# Designing a minibinder for maltose O-acetyltransferase

This site on bacterial maltose O-acetyltransferase mixes short strands and loops, with greasy side chains lying beside polar backbone groups and charged residues. A binder has to cover the greasy patches without leaving buried polar groups short of hydrogen-bond partners.

Target sequence: MNISLGSGVYLNSGCVILDSASVSIGDGTMLGPAVQIYCPEHHRDMMLRKAGLERARPVTIGKDVWIGGGAVILGGVTVGDGAIIGAGAVVTRSVAAGATVVGNPARPVRQS

Starting binder, 84 residues: DWILAPELRARPRTLLVITGPGGVKMSSEELDQLVANPDKVLIMTLRDPDDRPVRVRVIAERNPDPDPDRPDEIVYLTVEPDDQ

All structures and changes in binding described here come from a computer model's assessment of each variant, not from experiments.

Round 1. Would D1Y and V17Y strengthen the binder's grip on the target? No, the predicted grip weakens, and the starting design stays. Binder D1 only grazes target E54 and R55, while strand residue V17 brushes target C15. The variant has no reliable pose, so crowding by either tyrosine ring is only a guess.

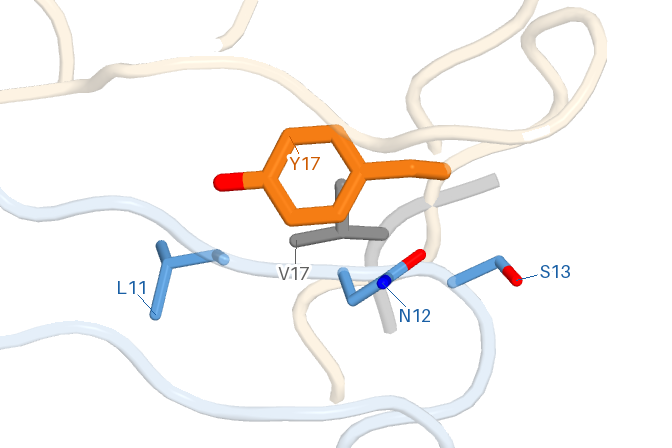
V17Y near target L11, N12 and S13, with the old side chain gray, the new one orange and target residues blue. These views use one predicted model apiece and draw its polar contacts as dashes; the description keeps to bonds found in a majority of the models.

Round 2. What do I18V and M26N do to the interaction? They loosen it in the model, leave the pose uncertain and are dropped. Binder I18 has little contact beyond a brush with target S13, but M26 rests on target L5 and pairs its backbone with target V9. Polar asparagine may suit that greasy contact poorly, although the shortening at 18 could also matter.

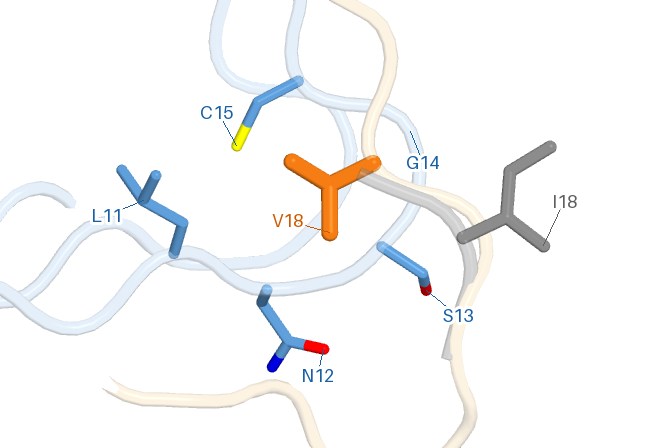
I18V, overlaid on the earlier pose, beside target L11 through C15.

Round 3. In the model, do L4H and S27I tighten or loosen the complex? They loosen it and are discarded. Binder L4 lies against target L53, while S27 skims target L5, G6 and S7. Histidine adds polarity to a leucine pairing and isoleucine adds bulk to a loop, but without a dependable pose neither can be singled out.

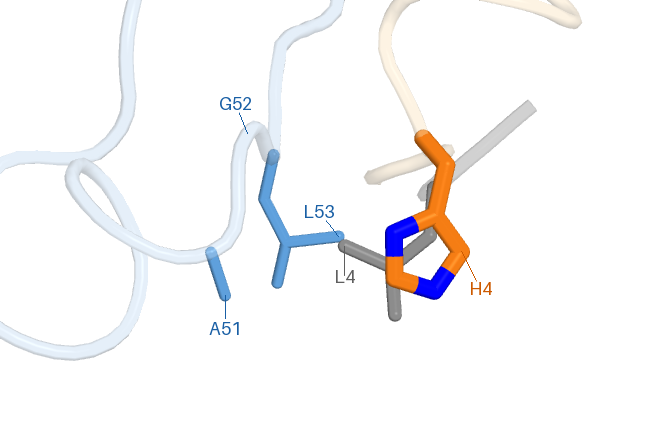
L4H beside target A51, G52 and L53.

Round 4. Would P49L and N63Y give a stronger grip? Yes, predicted binding strengthens, and this becomes the best design so far. Binder P49 touches target Y10; leucine keeps that contact and also reaches target M30, a plausible hydrophobic gain. Position 63 makes no lasting target contact before or after, though an indirect contribution remains possible. Elsewhere, binder L16 gains backbone pairing with target I17, while binder P12 and R13 lose their packing on target L18 and D19, respectively.

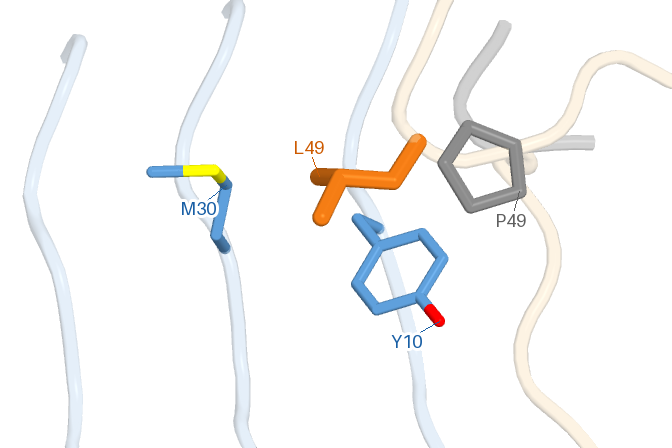
P49L beside target Y10 and M30.

Round 5. What do K40R and V41G do to the interaction? The predicted interaction loosens, so the round 4 design stays. Neither original binder residue steadily touches the target, and the variant cannot be placed with confidence. The contacts offer no explanation.

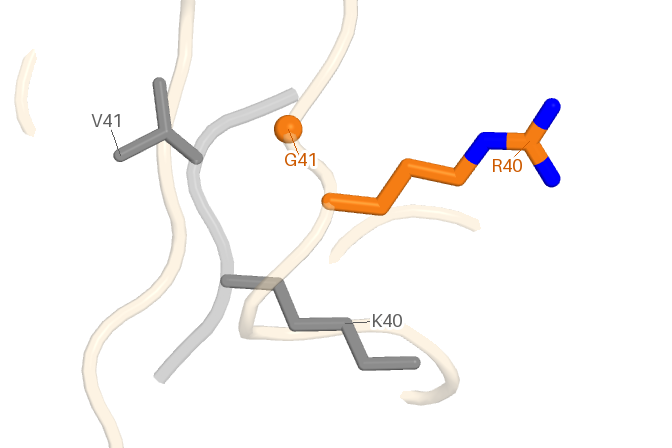
K40R and V41G, with no target residue close enough to draw.

Round 6. Do I18R and K25T tighten or loosen the modelled complex? They loosen it, with no trustworthy pose, and are set aside. Binder I18 now sits against target L11 and hydrogen-bonds through its backbone to target G14 and C15. Binder K25 lies along target G8, V9 and Y10. Arginine may put charge in a greasy spot, and threonine may be too short to replace lysine's packing.

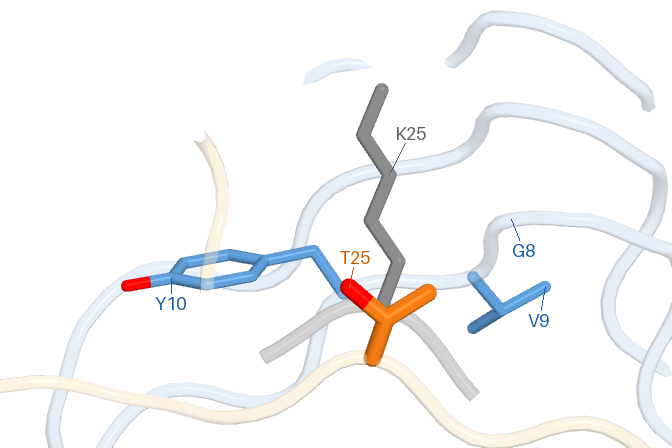
K25T beside target G8, V9 and Y10.

Round 7. Would L4F and R11L strengthen the grip? No, predicted binding stays roughly level, and neither is kept. Phenylalanine at binder position 4 retains leucine's contact with target L53 and adds target A51, while position 11 loses its faint touch on target S20. There seems to be room for a ring at 4, without a clear benefit.

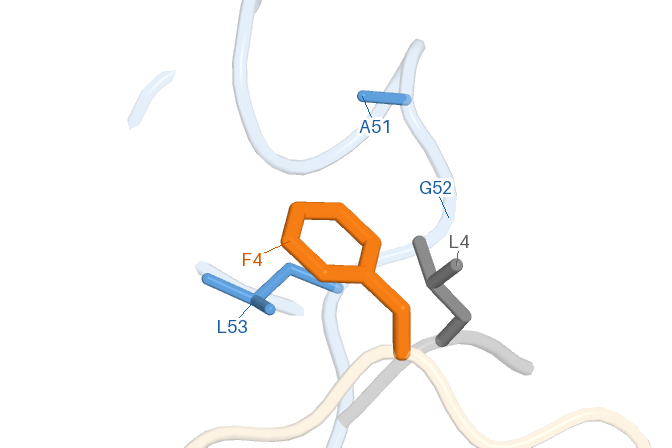
L4F beside target A51, G52 and L53.

Round 8. What do G23L and K25Y do to the interaction? They loosen it greatly in the model and are dropped. Binder G23 makes a backbone hydrogen bond to target N12, and K25 covers target G8 through Y10. No convincing pose emerges. Leucine may disfavor a bend that glycine permits, or tyrosine may crowd target Y10.

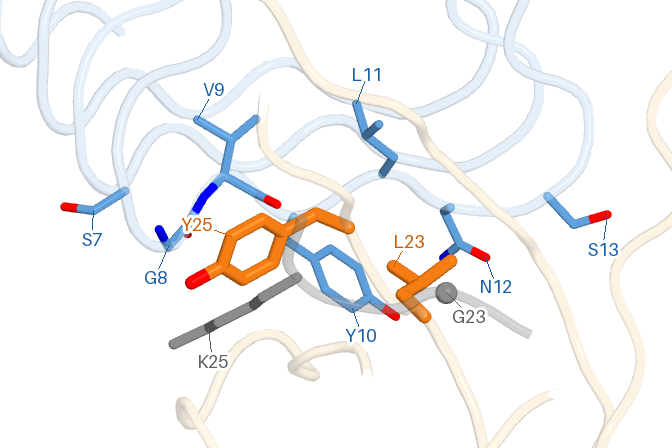
G23L and K25Y, overlaid on the earlier pose, along target S7 through S13.

Round 9. In the model, do R13Q and L15F tighten or loosen the complex? Neither; it is about the same, and the round 4 design stays. Binder R13 barely reaches target D19 and S20, whereas glutamine rests on S20 and hydrogen-bonds to it. Binder F15 covers target V16 and L18, as leucine does. The added bond may merely replace one made with water.

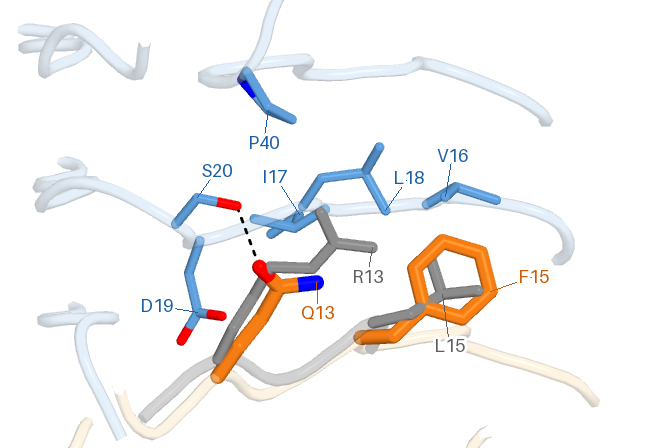
R13Q and L15F near target V16, L18, D19 and S20.

Round 10. Would I18M and G20S strengthen the grip? No, computed binding hardly moves, and the pair is left behind. Methionine at binder position 18 keeps the packing on target L11 and the backbone bond to G14, but trades the bond to C15 for packing. At binder position 20, serine loses glycine's backbone bond to target S13. Extra packing may offset the lost bonds.

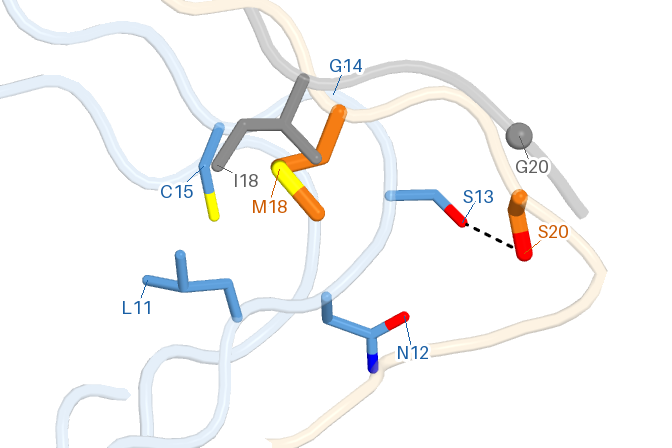
I18M and G20S beside target L11 through C15.

Round 11. What do V41G and V58A do to the interaction? They tighten it greatly in the prediction, giving a new best design so far. Neither binder position has steady target contact before or after. Elsewhere, binder I18 gains packing on target C15, binder G23 loses its bond to target N12, and binder K25 leaves target V9. These shifts hardly explain so large a gain; smaller side chains may let the binder settle differently. V41G also appears in round 5, so its effect may depend on its partner, and V58A is never tested alone.

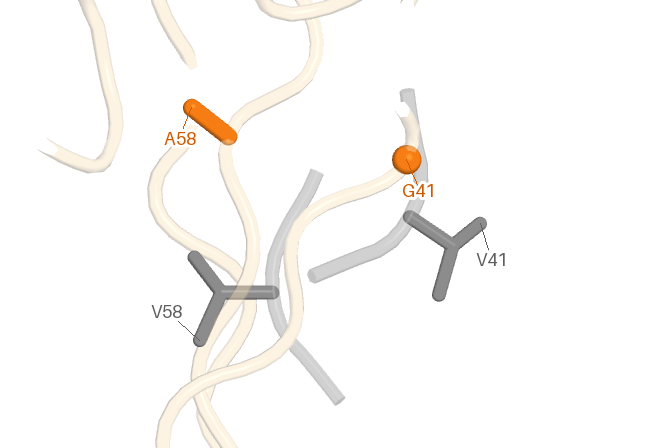
V41G and V58A, with the old binder overlaid on the new pose and no target residue close enough to draw.

Round 12. Do W2F and I3R tighten or loosen the modelled complex? Neither; it is essentially unchanged, and the round 11 design stays. Like tryptophan, phenylalanine at binder position 2 contacts target E41 through H43 and L53 through R55, so a smaller ring appears sufficient. Binder position 3 still bonds to target E54 backbone to backbone, which arginine can do as well as isoleucine.

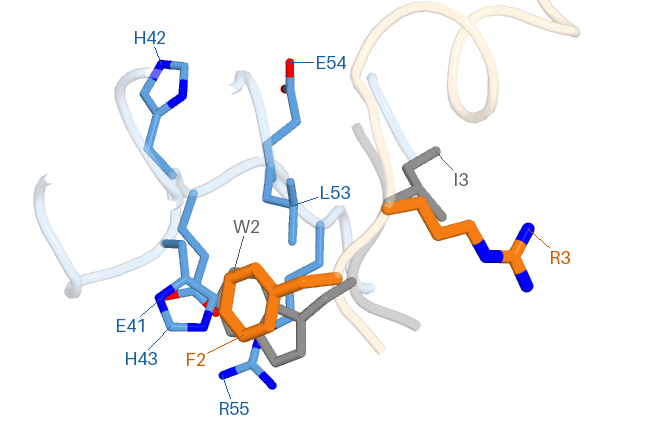
W2F and I3R near target E41 through H43 and L53 through R55.

Round 13. Would L31M and L49D strengthen the grip? No, the predicted grip is far weaker, and both are discarded. Binder L31 nestles against target M1, I3 and L5, and binder L49 against target Y10 and M30. The variant has no reliable pose. Charged aspartate on a hydrophobic patch is the likelier cause, though methionine may also fit less well.

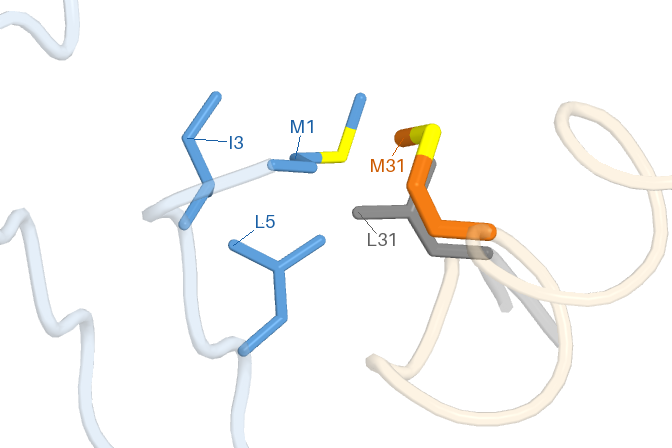
L31M beside target M1, I3 and L5.

Round 14. What do L15Y and L16Q do to the interaction? They loosen it sharply in the model and are not kept. Binder L16 packs against target I3 and I17 and pairs with the I17 backbone; glutamine only grazes target V16 and I17. Tyrosine at 15 holds target L18 but loses V16. Binder V17 and I18 also lose packing on target V16 and C15, respectively, although binder K25 regains target V9. Added polarity probably unsettles this greasy strand.

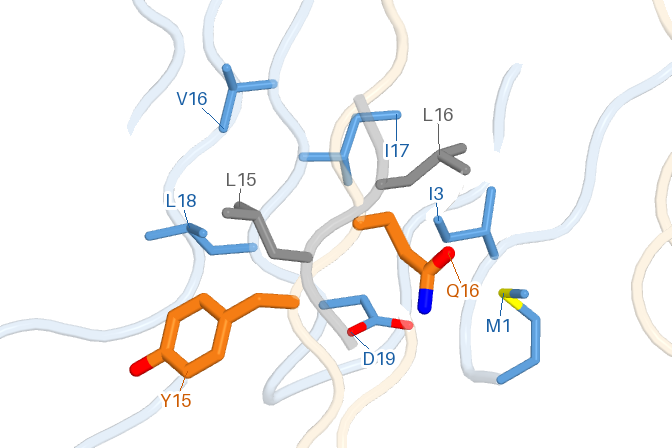
L15Y and L16Q near target I3, V16, I17 and L18.

Round 15. In the model, do D1E and L16P tighten or loosen the complex? They loosen it greatly, leave no dependable pose and are dropped. Binder D1 only skims target E54 and R55, and glutamate keeps its charge. Proline is the stronger suspect: it lacks a backbone NH and fits strands poorly, threatening both L16's pairing with target I17 and its packing on target I3 and I17.

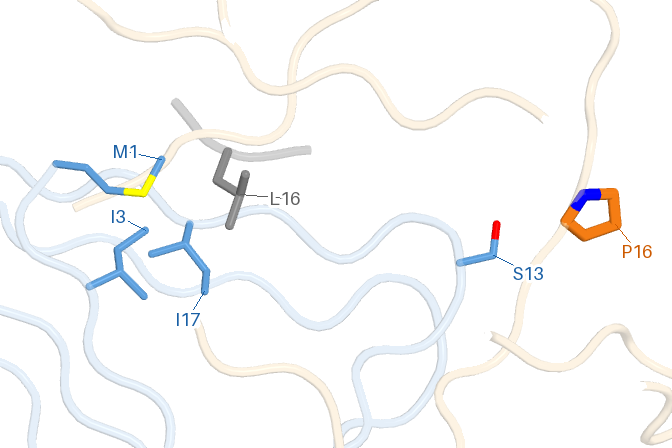
L16P, overlaid on the earlier pose, near target M1, I3, S13 and I17.

Round 16. Would I18E and V35I strengthen the grip? No, predicted binding falls steeply, and the round 11 design stays. Binder I18 packs against target L11, N12 and C15 and bonds to the G14 and C15 backbone; glutamate loses all this and merely brushes target S13. Binder position 35 still touches target M1. Binder T14 loses its bonds to target D19, and binder L15 shifts from target V16 to M1. Charge at 18 seems to displace the strand, consistent with round 6 and with the tolerance of methionine in round 10.

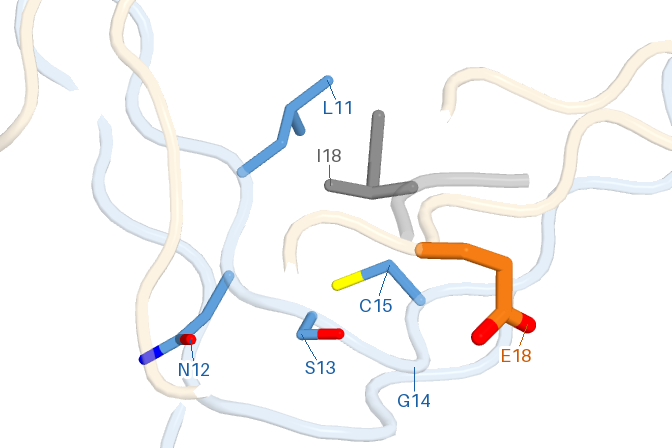
I18E beside target L11 through C15.

Round 17. What do A5Q and V24A do to the interaction? Nothing notable; the predicted interaction holds, and neither is adopted. Glutamine at binder position 5 keeps alanine's backbone bond to target G52 and packing on G52 and E54, and adds a hydrogen bond to E54. Binder position 24 still pairs with the target L11 backbone, which apparently does not require valine.

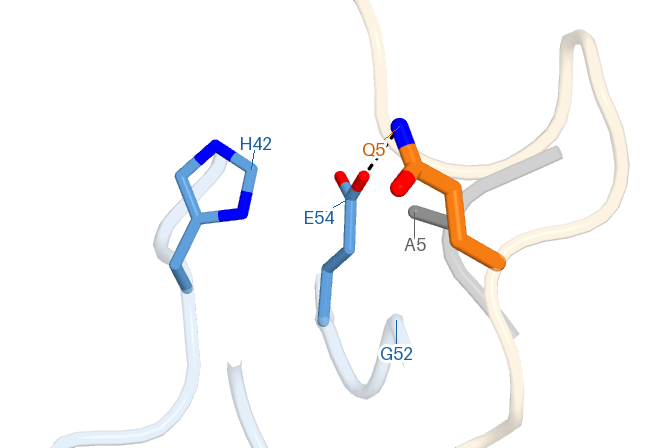
A5Q beside target H42, G52 and E54.

The best design overall comes from round 11 and carries P49L, N63Y, V41G and V58A. It is predicted to bind far better than the start, with a confidently modelled interface.

Final binder: DWILAPELRARPRTLLVITGPGGVKMSSEELDQLVANPDKGLIMTLRDLDDRPVRVRAIAERYPDPDPDRPDEIVYLTVEPDDQ

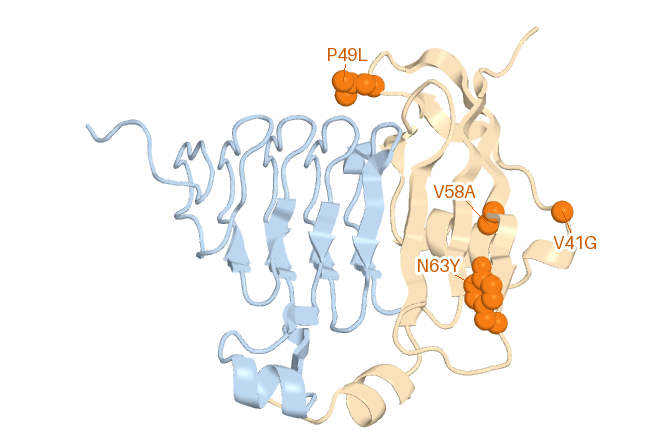
The final complex, with the target pale blue, the binder pale orange and side chains that differ from the start as orange spheres.

The predictions favor a binder that pairs with the target's backbone and covers the neighboring greasy side chains. Binder T14, L16 and I18 bond along target G14 through D19, while V24, M26 and S28 bond to target L11, V9 and L5, respectively. Positions 15, 16 and 18 suit hydrophobic side chains, as do M26 and L31 near target L5, and L49 against target Y10 and M30. An aromatic ring at 2 and a nonpolar residue at 4 cover the patch around target L53, and binder R9 forms a salt bridge with target E54.

Because every mutation is tested with a partner, the cautions are inferences. The predictions argue against charge at 18 or 49, glutamine or proline at 16, and replacing G23 and K25 with bulky residues. Added hydrogen bonds at 5 and 13 bring no evident gain, whereas smaller side chains at 41 and 58 are favored together, even without steady contact with the target.